Reshaping a Minibinder Against a Phosphopantetheinyl Transferase, Round by Round

The surface at stake here is a patch where a target helix, a neighboring loop and the edge of a strand come together. It mixes greasy spots with charged ones, so a binder has to offer both kinds of side chain, each in the right place. The target is a 4'-phosphopantetheinyl transferase superfamily protein from Lachnospiraceae, and the sequence shown may be one domain of it. Enzymes of this family attach a phosphopantetheine arm to carrier proteins. The binder is a 68-residue minibinder made of helices. Everything below, structures and binding effects alike, comes from computation; none of these proteins has been made or tested.

Target sequence: MTVKWAPITETETIPPLGTVLSEHLGGLHGIVKYASYSVWNLLYQTIQENGLPIGDVTFTDTGKPYLLDSSIYFSLSHSHGICVVAISDHLVGVDVEIIKTSYPPHLIERSLRDAEKAVYDGDFTRIWCRKEAVAKMTGEGITGYPDNIDTTTYTFHEQQIKWNGKKYWLAATTVAD

Starting binder: MTNEEFVKELKKIVARHGPNLSEEGFMQILILYLKLDDQGNKELLEKLDNSPAEDWPKIIKEYRRIYF

The two are predicted to dock like this:
């Protein structure tokens, strides 16, 4: 599993990952445009740097992107001025979150499973980031969220990121053999 | 924008539009709030307030596809 992060920049370059992706990116506006352009270019660069075959990107019926006719899995995330990618030869999920000191109490209450409550130390950003990474790996989307995921049953590659006076947590997970 | 300010504004919008926001839908909007910056959150609230509540699941799904 390879994990990379980069700052979001005001790039207008569409990476050569097929016409489906080009049309999707061409329809974006505002702040989401640069975040999306940055993360897709980071994916393209990461694939190239690892000597992996380039393919066309398309989307599942649920909106999950994938490389057509490829054995490479990837996951993308961005948050508050940075983007991240993970690539693997197995299903993979990655999430990045700006570290916060407080969260809406209802969100915390509805997100924690019993096993997670037993180990919860008040750092909701880590547990949240892990849940999102698992949800992206499994492809469950919004409906598989947060009550259905016990993060204590998964293994994560994690790191803290510092950028432009902000702190972030990164969590990535992949299926073991 | 603080957690309390966002929740207060969202509850005002829900009260104006009524019936199509489930607890799961409310949670999904809170999740988007955590992912977005202040400008993105202002745009999300404006889009919800300017759209019929029956369109909110589609709006949430599109935001989630873009940001997650």

In the starting model, helix 2 of the binder does most of the work. Its F26, M27, I31 and L34 lie against the target's H106, L107, R110, Y103 and W128, while L30 meets P104. Binder E23 pairs with target R110, and binder K35 reaches the acidic strand residues D95 and E97. Binder N3, on helix 1, meets the target loop at S102, Y103 and P104. At the other end of the chain, R64, I66, Y67 and F68 cover target V32, H78, E132 and K136. Each round changes one or two residues of the running best, which is replaced only when a new design is predicted to bind better.

Round 1. The mutation is F26T, on helix 2 of the binder. F26 lays its aromatic ring against the target's H106. With threonine there, predicted binding is essentially unchanged, and the starting design stays the running best. T26 only grazes H106, so the ring's contact probably contributed little overall.

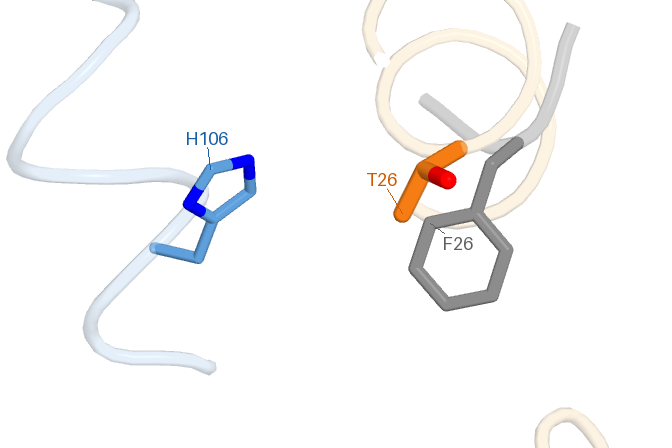
F26T in close-up beside target H106, with the old side chain in gray, the new one in orange and the target in blue. Each close-up shows one of several predicted models, with close polar atoms joined by dashes; the text counts only contacts that most of the models share.

Round 2. L34F enlarges a residue in the middle of helix 2, where L34 touches target Y103 and L107. It comes out level with the running best in the prediction, so L34 stays. F34 spreads over K100, Y103, P104 and L107, but binder N3 loses its contact with Y103. That loss may offset the wider reach.

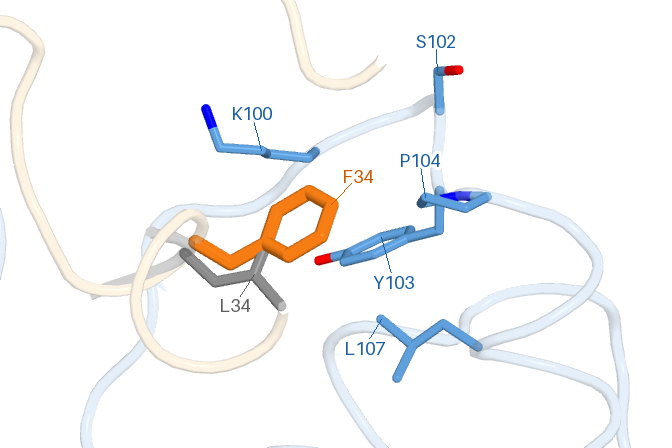
L34F in close-up, with target K100, S102, Y103, P104 and L107.

Round 3. Two mutations arrive together, E23Q/I60M. E23 hydrogen-bonds to target H106 and forms a salt bridge with R110; I60, on helix 4, has no steady contact with the target. Computed binding is about the same, and the running best is kept. Q23 now makes only light contact with H106 and Y145, while binder Q28 gains a hydrogen bond to the backbone of G144. The new bond may make up for some of what is lost, though the pair can't be separated.

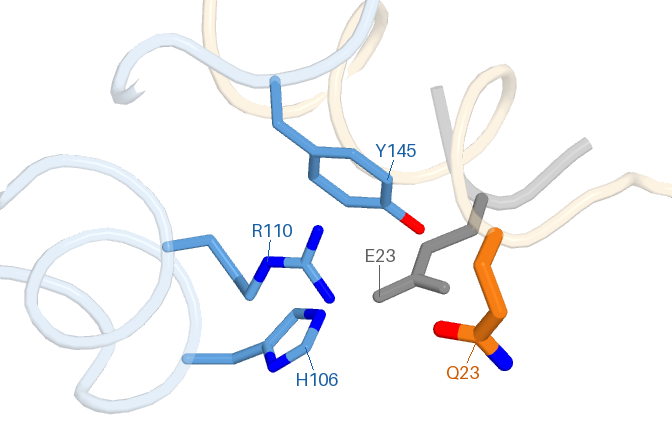
E23Q in close-up, with target H106, R110 and Y145.

Round 4. M27L swaps one greasy side chain for another on helix 2. M27 sits against target H106, L107 and R110. Predicted binding is improved, and M27L joins the running best. L27 touches the same three residues, so the contacts alone don't explain the gain; leucine's stiffer side chain may simply lose less freedom on binding.

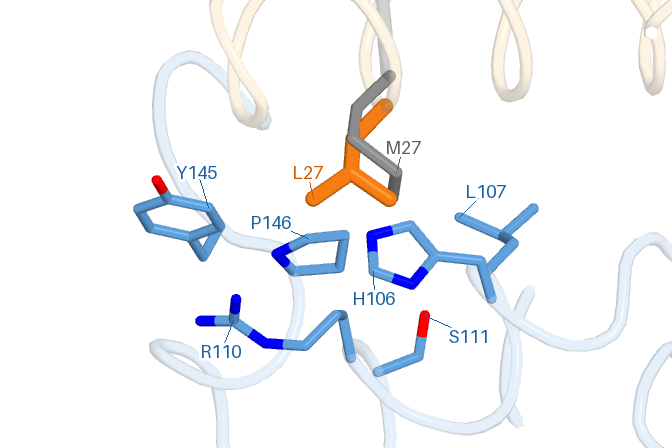
M27L in close-up, with target H106, L107, R110, S111, Y145 and P146.

Round 5. L34W returns to position 34 with the largest side chain available. In the running best, L34 touches target Y103, L107 and W128. The tryptophan version falls behind in the prediction and is set aside. W34 meets K100, Y103, T125 and W128, but it loses L107, and binder L36 loses its backbone hydrogen bond to H80. Tryptophan is probably too bulky here, even though phenylalanine was tolerated.

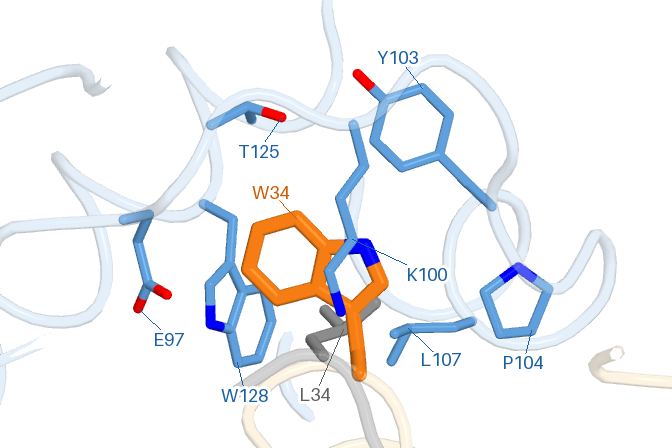
L34W in close-up, with target E97, K100, Y103, P104, L107, T125 and W128.

Round 6. K35Y/R65T changes helix 2 and helix 4 at once. K35 forms salt bridges with target D95 and E97 and hydrogen-bonds to S77 and to the backbone of H78 and V96; R65 has no steady target contact. Computed binding goes down, so the running best stands. Y35 hydrogen-bonds to E132 instead, and the salt bridges are gone. Losing a positive charge beside two acids is the likely problem, though R65T changed too.

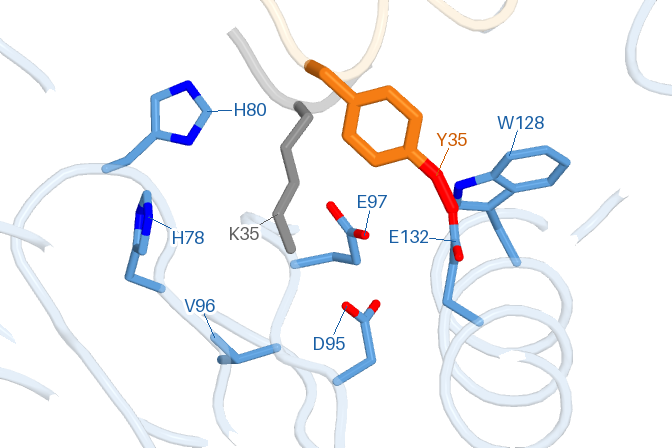
K35Y in close-up, with target H78, H80, D95, V96, E97, W128 and E132.

Round 7. L30A/F68L trims two greasy residues. L30, on helix 2, rests against target P104 and L107; F68, at the chain's end, touches E132, and its backbone hydrogen-bonds to K136. The pair is predicted to bind less well, and neither mutation is kept. A30 has no steady contact, L68 touches L76 and K136 only lightly, and binder E23 and L27 lose contacts with H106. Lost greasy surface is a plausible cause, but the two changes can't be told apart.

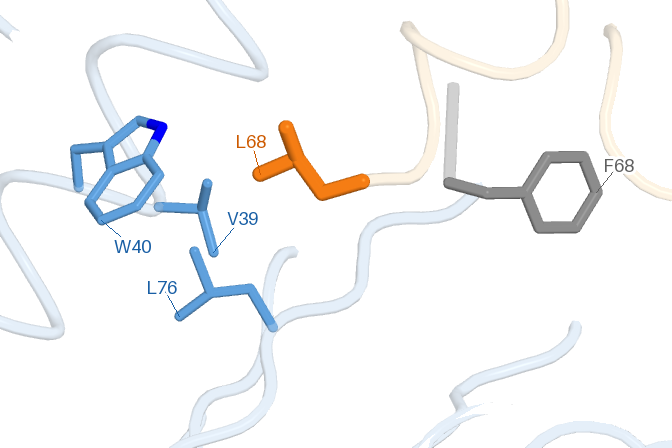
F68L in close-up, the old binder laid onto the new pose, with target V39, W40 and L76.

Round 8. E23V/R64G removes two charged side chains. E23 bonds to target H106 and pairs with R110, while R64, on helix 4, pairs with E132. Predicted binding is reduced, and the running best keeps both residues. V23 only brushes R110, and G64 has no steady contact. Both salt bridges disappear, which probably hurts, but their shares of the loss are unknown.

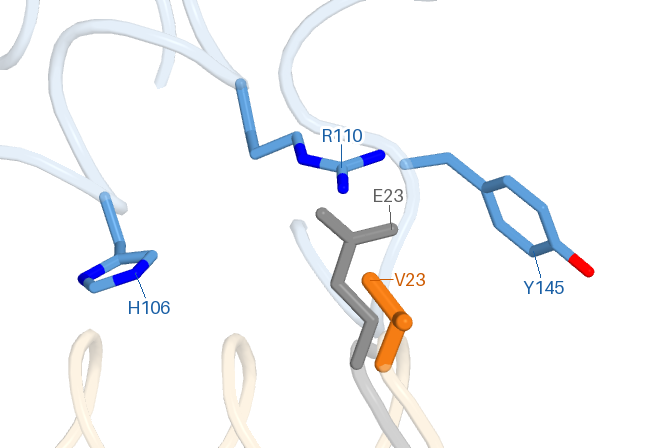
E23V in close-up, with target H106, R110 and Y145.

Round 9. N3P changes the start of helix 1. N3 hydrogen-bonds to target S102 and touches Y103 and P104. Computed binding holds steady, so N3 remains in the running best. P3 gives up the hydrogen bond but lies against all three loop residues. The trade looks roughly even, greasy contact for a polar bond.

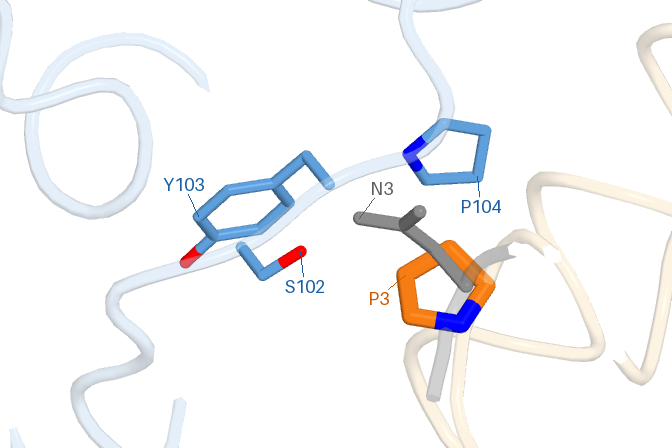
N3P in close-up, with target S102, Y103 and P104.

Round 10. N3P/L34V brings proline back along with a smaller residue at position 34. N3 has the loop contacts just described, and L34 touches target Y103, L107 and W128. This pair comes out ahead in the prediction and becomes the running best. P3 again covers S102, Y103 and P104; V34 keeps Y103 and W128 but drops L107. Since N3P alone made no difference, the smaller valine may matter, alone or in combination with proline.

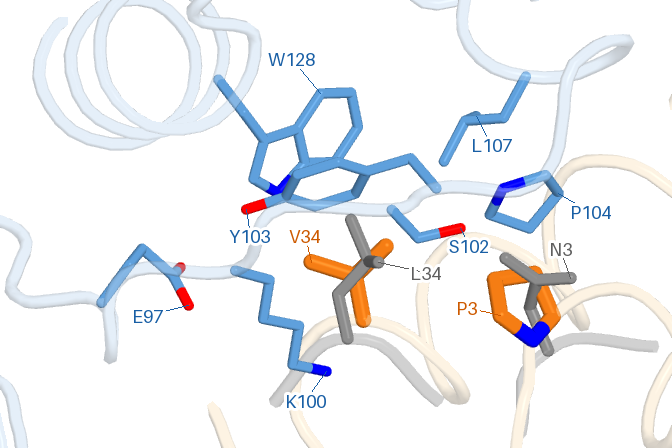
N3P and L34V in close-up, with target E97, K100, S102, Y103, P104, L107 and W128.

Round 11. P3T/L27M alters one residue on each of the first two helices. P3 lies against target S102, Y103 and P104, and L27 against H106, L107, R110 and Y145. Predicted binding drops sharply, and the running best is unchanged. T3 hydrogen-bonds to S102, and M27 keeps most of its neighbors, so the contacts don't account for so large a fall. The return to methionine fits the gain seen when leucine came in, but P3T may share the blame.

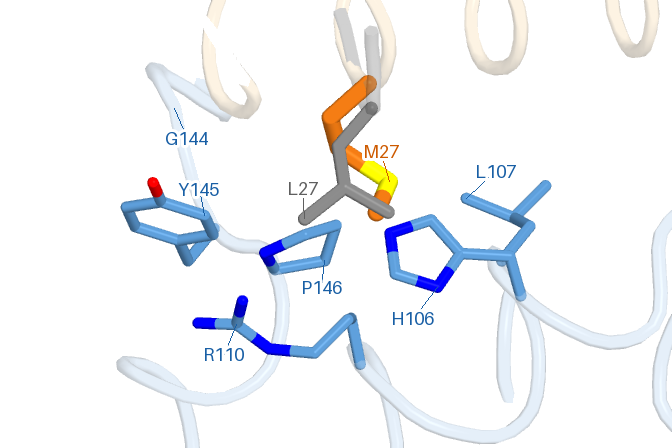
L27M in close-up, with target H106, L107, R110, G144, Y145 and P146.

Round 12. I31A/F68R pairs a smaller residue on helix 2 with a charged one at the chain's end. I31 touches target W128, and F68 touches E132. Computed binding goes up, and both mutations enter the running best. A31 still meets W128, while the backbone of R68 hydrogen-bonds to S77 and K136. Binder V7 and Y33 also gain contacts with P104 and Y103. Those additions may help, but which mutation brings the benefit isn't clear.

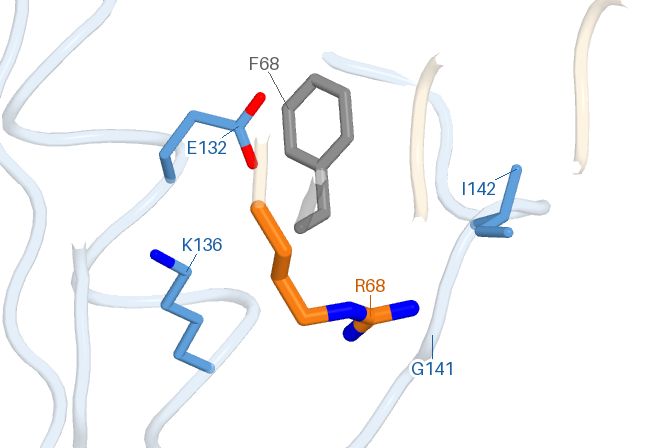
F68R in close-up, with target E132, K136, G141 and I142.

Round 13. N41S shortens a polar residue on helix 3. N41 only skims target K100. The prediction hardly moves, and N41 stays. S41 has no steady contact, and binder K35 loses its salt bridge with D95 in this model. The small role of N41 fits the flat result.

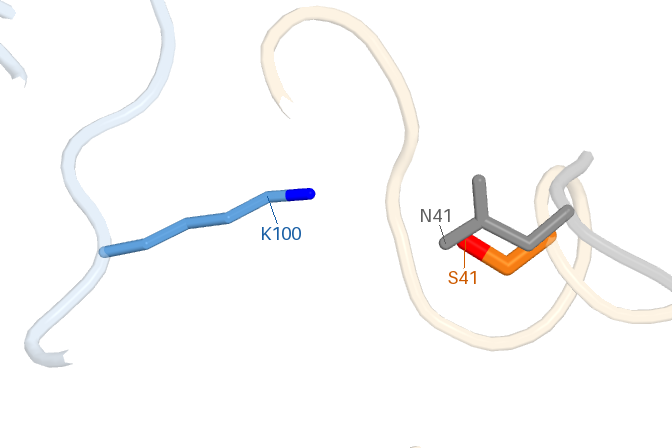
N41S in close-up, with target K100.

Round 14. D37S/N41K changes the loop after helix 2 and, again, helix 3. D37 rests against target H80, and N41 has its slight contact with K100. The double mutant is predicted to bind less well, so the running best carries on. S37 makes only faint contact with I31 and H80, and K41 puts a positive charge near the positive K100. Repulsion there may contribute, though D37S could be responsible as well.

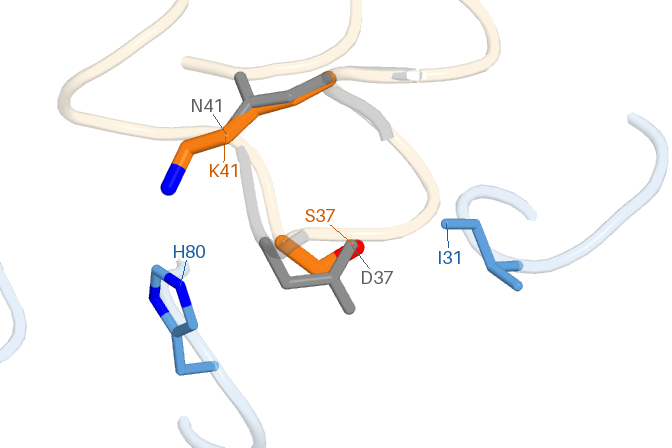
D37S and N41K in close-up, the old binder laid onto the new pose, with target I31 and H80.

Round 15. E24Y/A31F puts two aromatic residues on helix 2. E24 touches target Y145, and A31 touches W128. Predicted binding falls, and both old residues remain. Y24 now meets G144, while F31 reaches L107, W128 and P146. More contact doesn't help here; the added bulk may fit poorly, at one position or both.

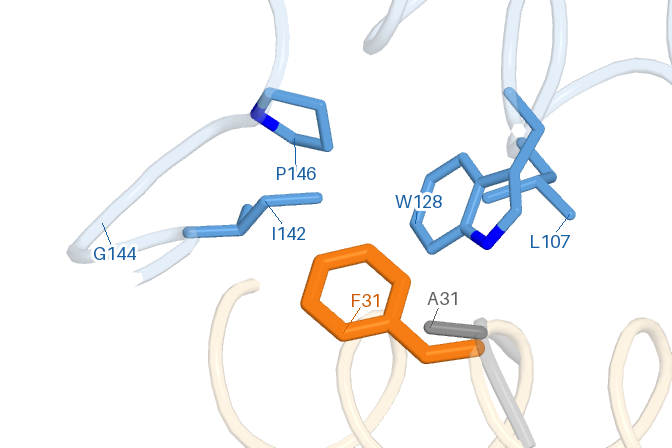
A31F in close-up, with target L107, W128, I142, G144 and P146.

Round 16. P3Y/V34H revisits two positions changed earlier. P3 lies against target S102, Y103 and P104, and V34 against Y103 and W128. The outcome is a steep loss in computed binding, and the running best holds. Y3 keeps only P104, while H34 touches Y103, F124 and W128. Binder E23 also loses its hydrogen bond to H106. A polar ring may suit the greasy spot at position 34 badly, but P3Y can't be ruled out as the cause.

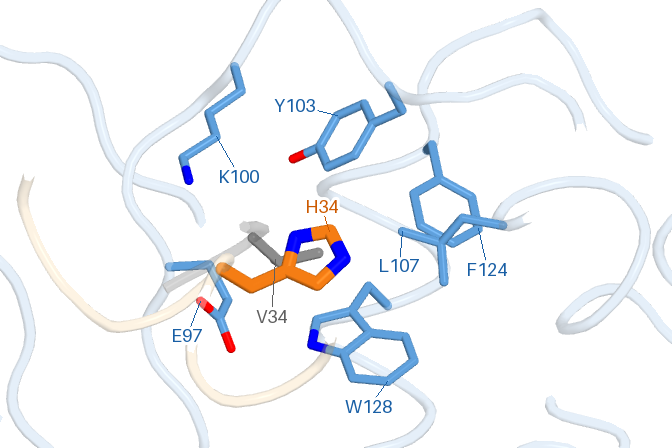
V34H in close-up, with target E97, K100, Y103, L107, F124 and W128.

Round 17. E23Y stands alone this time. E23 hydrogen-bonds to target H106 and forms a salt bridge with R110. Tyrosine falls far behind in the prediction, and E23 is retained. Y23 keeps a hydrogen bond to H106 and touches R110, but the salt bridge is gone and binder L27 loses L107. Because glutamine was tolerated earlier alongside I60M, lost charge alone may not explain the drop; tyrosine's bulk probably adds to it.

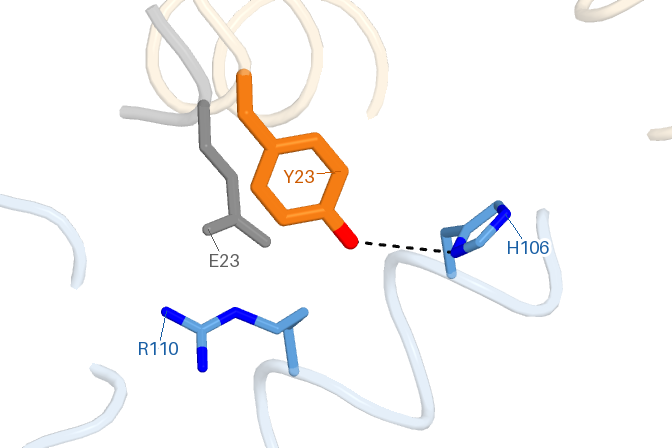
E23Y in close-up, with target H106 and R110.

Round 18. P57A falls on helix 4, where P57 has no steady contact with the target. Predicted binding doesn't change appreciably, and P57 stays. A57 makes no steady contact either, which fits a position away from the interface.

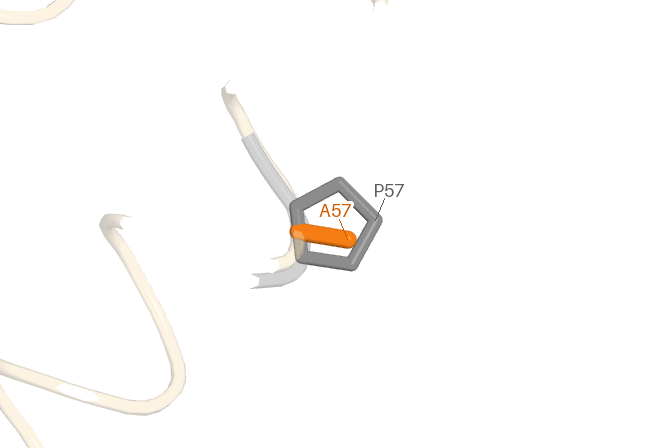
P57A in close-up, with no target residue near enough to be drawn.

The best design overall is therefore the one from round 12. It carries N3P, M27L, I31A, L34V and F68R, and is predicted to bind far better than the starting design.

Best design: MTPEEFVKELKKIVARHGPNLSEEGFLQILALYVKLDDQGNKELLEKLDNSPAEDWPKIIKEYRRIYR

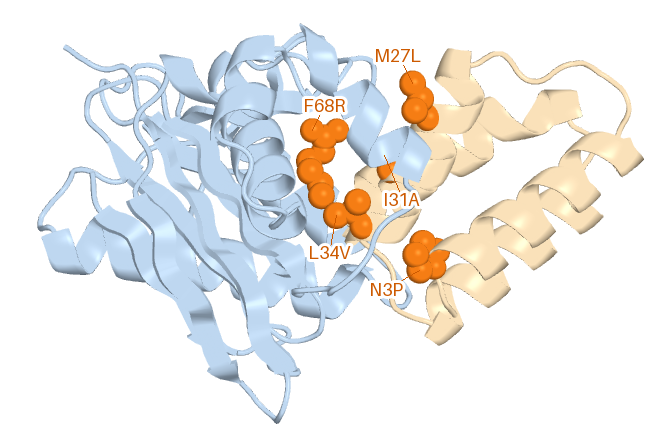
The whole complex of the best design, target in pale blue and binder in pale orange, with the side chains that differ from the start as orange spheres.

What does this target want from a binder? The predictions favor a helix 2 whose greasy side chains fit closely without being large. Leucine at 27, against the target's H106, L107 and R110, has the clearest support, since it improved the prediction on its own. At 34, beside Y103 and W128, valine belongs to a winning pair; phenylalanine was neutral, tryptophan was worse, and histidine came with a large loss alongside P3Y. Alanine at 31 also looks better than a bulky ring near W128, and leucine at 30 seems worth keeping by P104 and L107, though these positions were tested only in pairs.

Charge matters around that greasy center. The predictions favor glutamate at 23, facing H106 and R110: tyrosine was much worse, valine was worse in a pair, and glutamine was tolerated in one. Lysine at 35 suits the acidic D95 and E97, and arginine at 64 suits E132, but their replacements were also tested only with partners.

At the edges, proline at 3 sits well against S102, Y103 and P104, although alone it was no better than asparagine. Arginine at 68 is part of a winning pair. What the predictions advise against is oversized rings on helix 2, loss of the charges that face opposite charges, and, more tentatively, a lysine at 41 near the target's K100.